Biochemist: An arginine sits on a loop in this site, next to a helix bearing glutamates and a leucine. The target is an HTH arsR-type domain-containing protein, and the binder is an antibody Fv.

The target sequence is: MDTTTFSALAEPTRLRMVEMLKDGPLSVGEIAEQLGLRQPQASKHLRVLLEAGLVEVEAQANRRNYRLRTEPLEALDAWLEAYRKMWNERFDNLDEYLRHLQSQGKE

The starting Fv is: VH: QVQLVQSGAEVKKPGSSVKVSCKASGGTFSIRFINWVRQAPGQGLEWMGGINTYYGKANYAQKFQGRVTITADKSTSTAYMELSSLRSEDTAVYYCARLFAYDDDSDTVKDVWGQGTTVTVSS VL: QSVLTQPPSASGTPGQRVTISCSGSSSNIGAFGVNWYQQLPGTAPKLLIYDGDERPSGVPDRFSGSKSGTSASLAISGLQSEDEADYYCAAVDGYFPGIVFGGGIKLTVL

Structural biologist: The structures and binding effects we discuss all come from computation rather than measurement. H: and L: mark the binder's heavy and light chains, and target residues have no prefix. Numbering runs sequentially along each chain, without an antibody scheme. Each step is compared with the template, the best design so far.

Biochemist: What happens with the replacement L:F32Y?

Structural biologist: L:F32, in CDR-L1, rests against target P12, T13, R16 and L35. Tyrosine is expected to hurt binding badly, and the variant cannot be placed reliably on the target. The only addition is a hydroxyl, so I infer that the spot lacks room or a polar partner for it. The starting design remains the template.

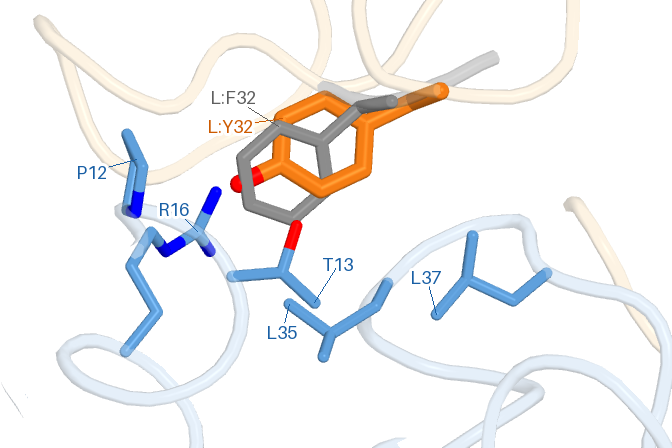
L:F32Y near target P12, T13, R16, L35 and L37, with the old side chain gray, the new one orange and target residues blue. In every panel, a dashed line is a polar contact in that particular model; the text counts only contacts that most of the models share.

Biochemist: How about H:R32S, L:D51Y and L:V92T together?

Structural biologist: H:R32, in CDR-H1, forms salt bridges with target E30 and E33 but lies near the like charge of R63. L:D51, in CDR-L2, pairs with target R38, and L:V92, in CDR-L3, touches target L35. The combination is predicted to boost binding and becomes the template.

L:Y51 now lies along target G36, L37 and R38, hydrogen bonding to the L37 backbone and, through its own backbone, to R38. L:D53 picks up a salt bridge to R38. L:T92 keeps valine's contact and adds a hydrogen bond to the target L35 backbone, while H:S32 only grazes E33. CDR-H3 loses some contacts, though H:F100 gains one with E33. A closer fit to the target loop may explain the gain, but this step alone cannot divide the credit.

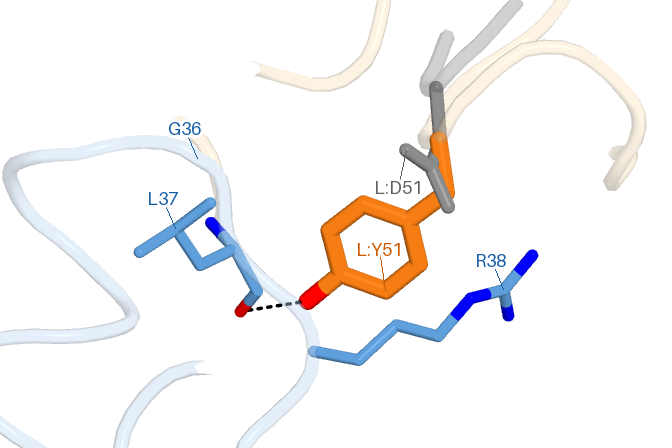
L:D51Y beside target G36, L37 and R38.

Biochemist: What do L:A31K, L:G33T and L:E54Y do as a group?

Structural biologist: In CDR-L1, L:A31 touches target P12 and makes a backbone hydrogen bond to T13, while L:G33 skims G36. L:E54, in CDR-L2, forms a salt bridge with R38. These replacements are predicted to diminish binding sharply, leaving no dependable bound structure. Crowding at the small residues or loss of the charge pair could be responsible. None is kept.

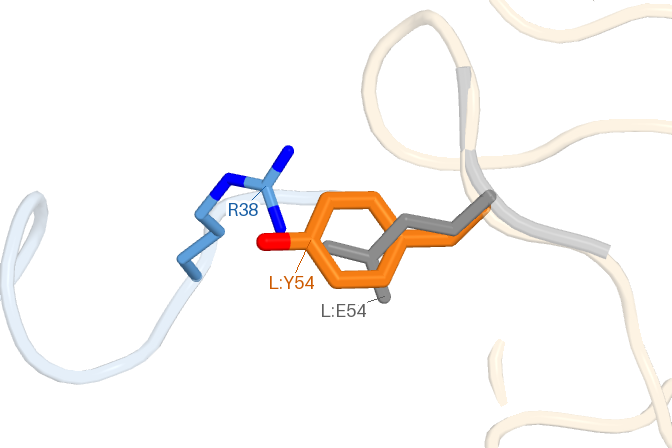
L:E54Y near target R38, with the variant laid onto the template's pose.

Biochemist: And the reversion L:Y51D by itself?

Structural biologist: That removes the ring lying along target G36 to R38, and it is expected to hurt binding. Aspartate regains its salt bridge with R38, but L:D53 loses its own, and position 51 no longer reaches G36 or L37. Covering the loop and bonding to its backbone seem worth more than a charge that a neighbor can supply. Tyrosine stays.

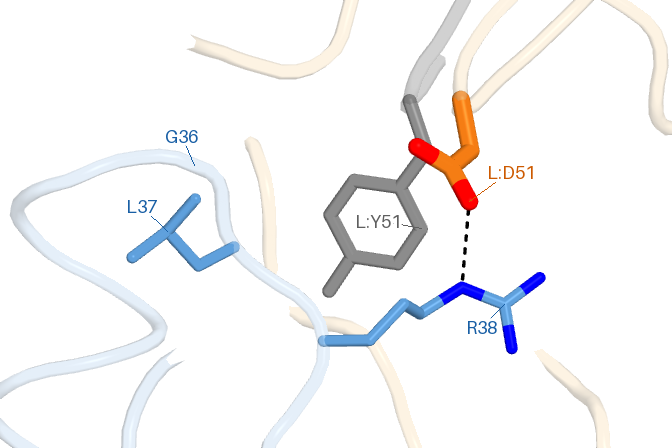
L:Y51D beside target G36, L37 and R38.

Biochemist: What about L:S27L?

Structural biologist: L:S27, in CDR-L1, sits against target P12. Leucine is predicted to diminish binding, so serine remains. The leucine still touches P12, but L:A31 and L:F32 lose that contact, and L:Y95 leaves target L15. The larger side chain probably nudges its neighbors off this helix.

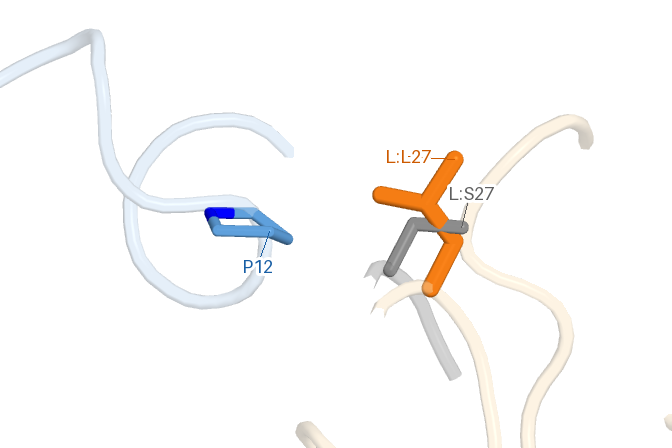
L:S27L next to target P12.

Biochemist: How does L:G94W fare?

Structural biologist: This CDR-L3 glycine just brushes target P12, L15 and R16. Tryptophan is expected to hurt binding greatly and is not carried forward. It contacts P12 and makes a backbone hydrogen bond to R16, but L:S27 and L:A31 come off P12, and the bond from L:A31 to T13 disappears. The bulky ring apparently gains its place at the expense of CDR-L1.

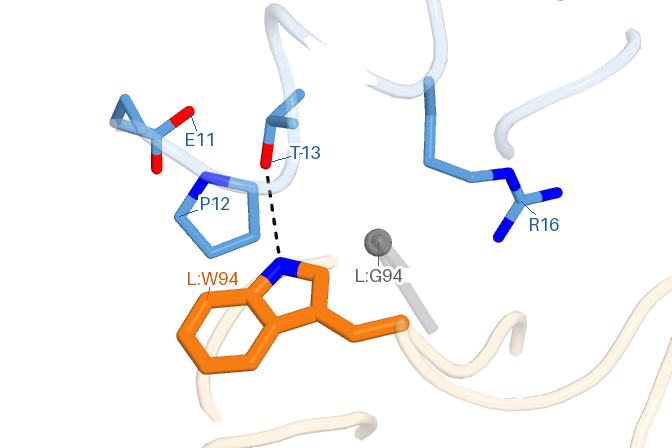
L:G94W with target E11, P12, T13 and R16.

Biochemist: What comes of L:E54D?

Structural biologist: The glutamate lies against target R38 and pairs with its charge. Predicted binding is essentially unchanged, and the template keeps glutamate. The shorter aspartate gives up the packing but holds the salt bridge, suggesting that charge matters more than length here.

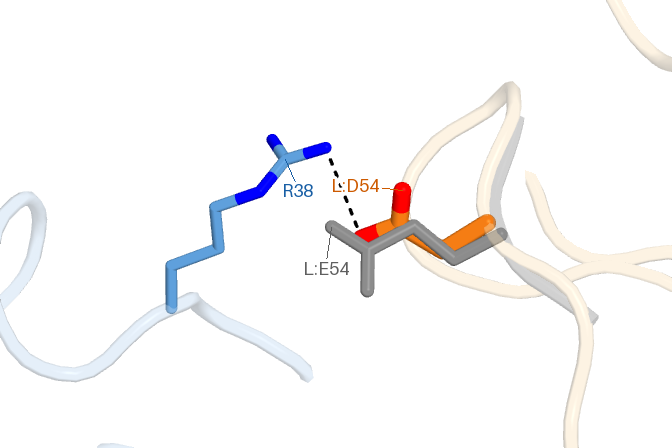
L:E54D next to target R38.

Biochemist: Suppose H:Y55N, L:Y51D and L:P97N come together?

Structural biologist: H:Y55, in CDR-H2, covers target G24 and P25 and hydrogen bonds to the P25 backbone. L:Y51 lines the R38 loop, and L:P97, in CDR-L3, makes glancing contact with R16. This set is predicted to diminish binding severely, with no trustworthy arrangement of the complex, and is dropped. L:Y51D alone is milder, so the others probably add harm, perhaps through loss of the H:Y55 ring.

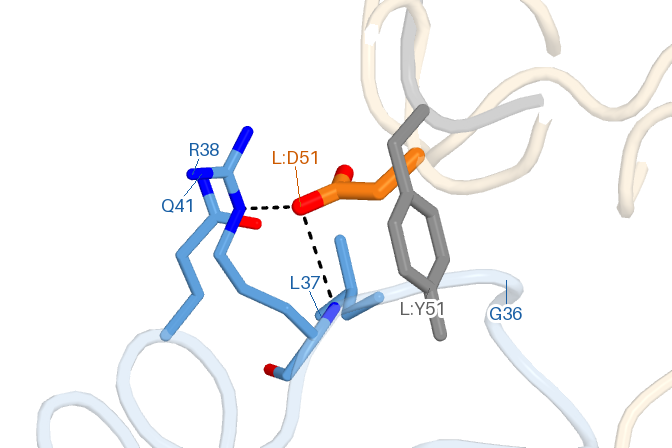
L:Y51D with target G36, L37, R38 and Q41.

Biochemist: And H:I31T and H:S32R combined with L:Y51D?

Structural biologist: In CDR-H1, H:I31 and H:S32 lightly touch target E30 and E33 respectively, while L:Y51 spans G36 to R38. The step is expected to hurt binding, so the template stands. H:T31 finds no lasting contact, and H:R32 only grazes E33 without recovering its salt bridges. L:D51 pairs with R38, and CDR-H3 contacts shift. Losing the tyrosine could be enough to explain the outcome.

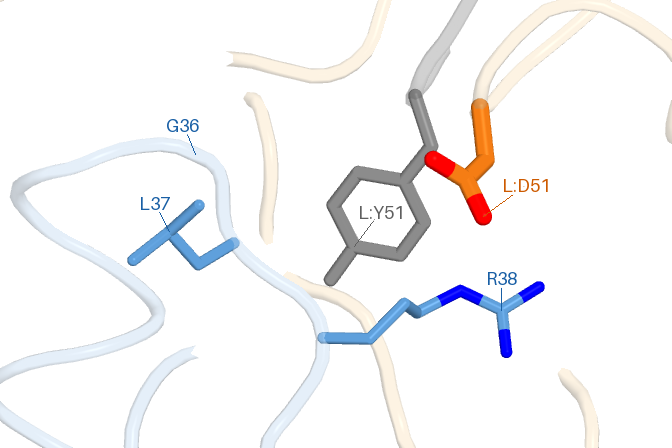
L:Y51D alongside target G36, L37 and R38.

Biochemist: What does L:F32M do?

Structural biologist: In the template, the phenylalanine touches target P12, T13, R16, L35 and L37. Methionine is expected to help binding, and this variant becomes the template. It keeps T13 and both leucines while letting go of P12 and R16. L:Y95 gains contact with P12 as L:A31 loses it. A flexible, nonpolar chain may fit against the leucines more comfortably than a rigid ring, though the contacts alone do not explain the gain.

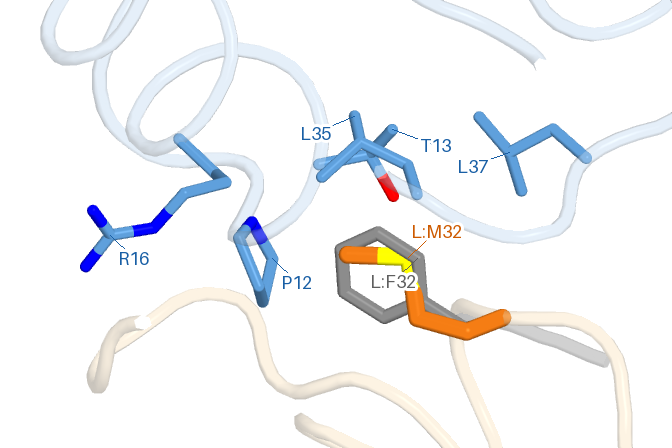
L:F32M among target P12, T13, R16, L35 and L37.

Biochemist: How about L:Y51D, L:E54K and L:Y95S?

Structural biologist: L:Y51 lines the target loop, L:E54 pairs with R38, and L:Y95, in CDR-L3, rests on target P12 and L15. Together the replacements are predicted to diminish binding drastically, and none is retained. No clear binding position emerges. Lysine may repel R38, and both tyrosine rings are gone, but these effects cannot be separated.

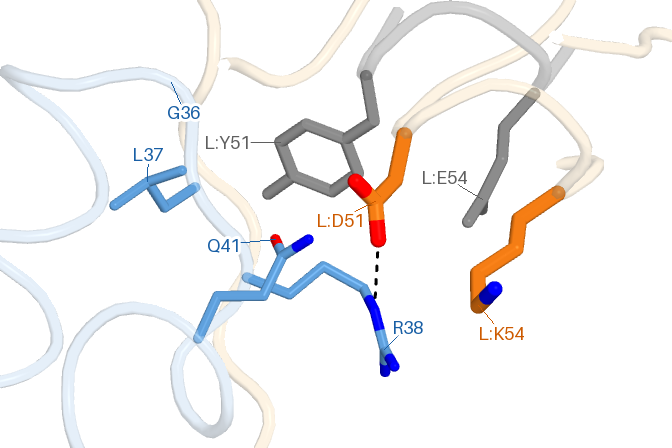
L:Y51D and L:E54K with target G36, L37, R38 and Q41.

Biochemist: What follows from H:F100M, H:Y102G and L:Y51N?

Structural biologist: In CDR-H3, H:F100 leans on target E33 and G36, and H:Y102 just reaches Q39. L:Y51 meets G36 too, along with target L37 and R38. The combination is expected to hurt binding heavily, so the template is unchanged. The modelled complex is too uncertain to read, but removing these rings plausibly leaves the target loop poorly covered.

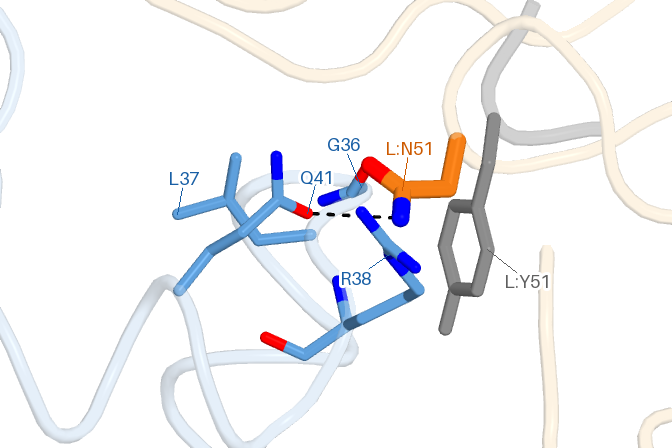
L:Y51N with target G36, L37, R38 and Q41.

Biochemist: And L:M32Y?

Structural biologist: The methionine nestles against target T13, L35 and L37. Tyrosine is predicted to diminish binding by a wide margin, so methionine stays. The ring touches the same residues, and backbone hydrogen bonds appear elsewhere. However, L:S27 loses target P12, L:A31 its bond to T13, and L:Y95 its contact with target L15. As with L:F32Y, a long, rigid side chain with a polar tip seems hard to accommodate.

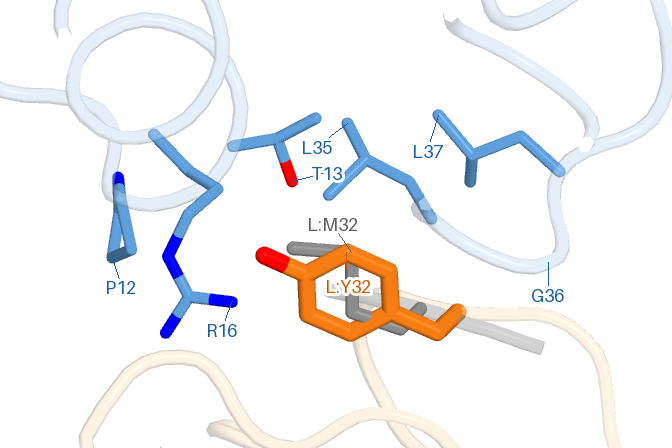
L:M32Y among target P12, T13, R16, L35, G36 and L37.

Biochemist: What is the effect of H:A101Y?

Structural biologist: This CDR-H3 alanine hardly reaches target E33. Tyrosine is expected to leave binding about level and is not adopted. It does settle against E33, but a ring on a charged side chain may offer little net benefit.

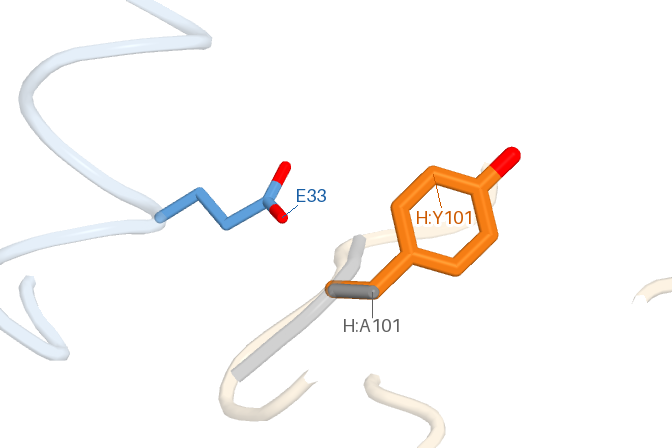
H:A101Y next to target E33.

Biochemist: How does L:Y95E turn out?

Structural biologist: The tyrosine lies over target P12 and L15. Glutamate is expected to hurt binding, so the template keeps the ring. L:E95 loses those contacts and only brushes R16, with no salt bridge. A carboxylate is probably a poor match for this nonpolar patch.

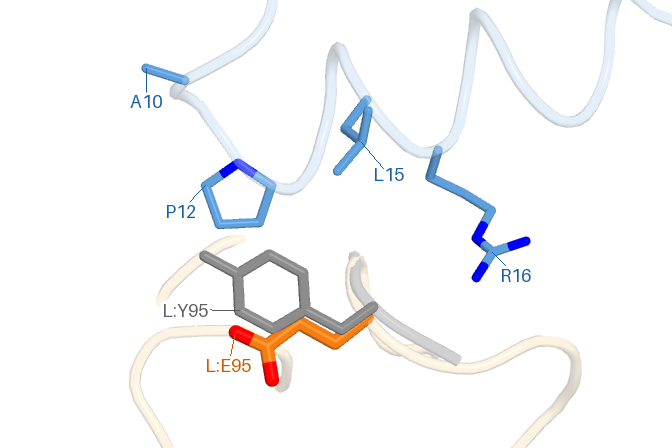
L:Y95E with target A10, P12, L15 and R16.

Biochemist: Which design comes out best overall?

Structural biologist: The one carrying H:R32S, L:F32M, L:D51Y and L:V92T. Together they are predicted to boost binding greatly over the start, with moderate confidence in the modelled interface.

Its sequence is: VH: QVQLVQSGAEVKKPGSSVKVSCKASGGTFSISFINWVRQAPGQGLEWMGGINTYYGKANYAQKFQGRVTITADKSTSTAYMELSSLRSEDTAVYYCARLFAYDDDSDTVKDVWGQGTTVTVSS VL: QSVLTQPPSASGTPGQRVTISCSGSSSNIGAMGVNWYQQLPGTAPKLLIYYGDERPSGVPDRFSGSKSGTSASLAISGLQSEDEADYYCAATDGYFPGIVFGGGIKLTVL

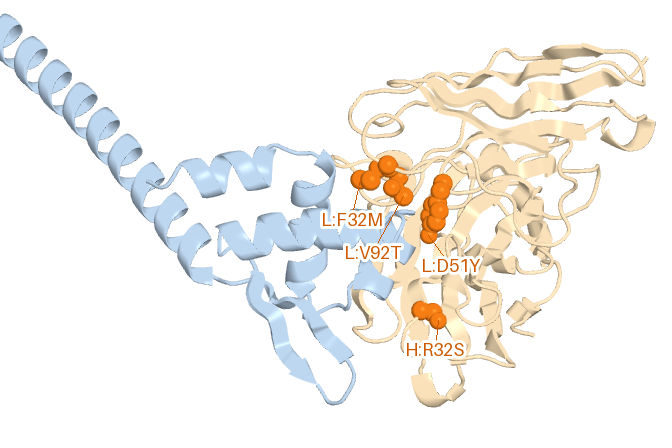
The whole final complex, with the target pale blue, the binder pale orange and the side chains that differ from the start as orange spheres.

Biochemist: So what does this target want from a binder?

Structural biologist: The predictions favor close coverage of target L35 through R38, with flexible, nonpolar L:M32 against the leucines and L:Y51 packing along the loop and bonding to its backbone. Acidic L:D53 and L:E54 meet R38, and either acid serves at L:54. On target P12 and L15, the predictions favor small L:S27 and L:G94 alongside aromatic L:Y95.

The modelled interface also has L:T92 bonding to the target L35 backbone, H:Y55 on P25, H:F100 on E33 and G36, and H:R98 paired with E33, though no step isolates their contributions.

The predictions argue against tyrosine at L:32, bulk at L:27 or L:94, and trading the rings at L:51 or L:95 for acids. On this surface, they tend to favor a new contact only when the surrounding fit is preserved.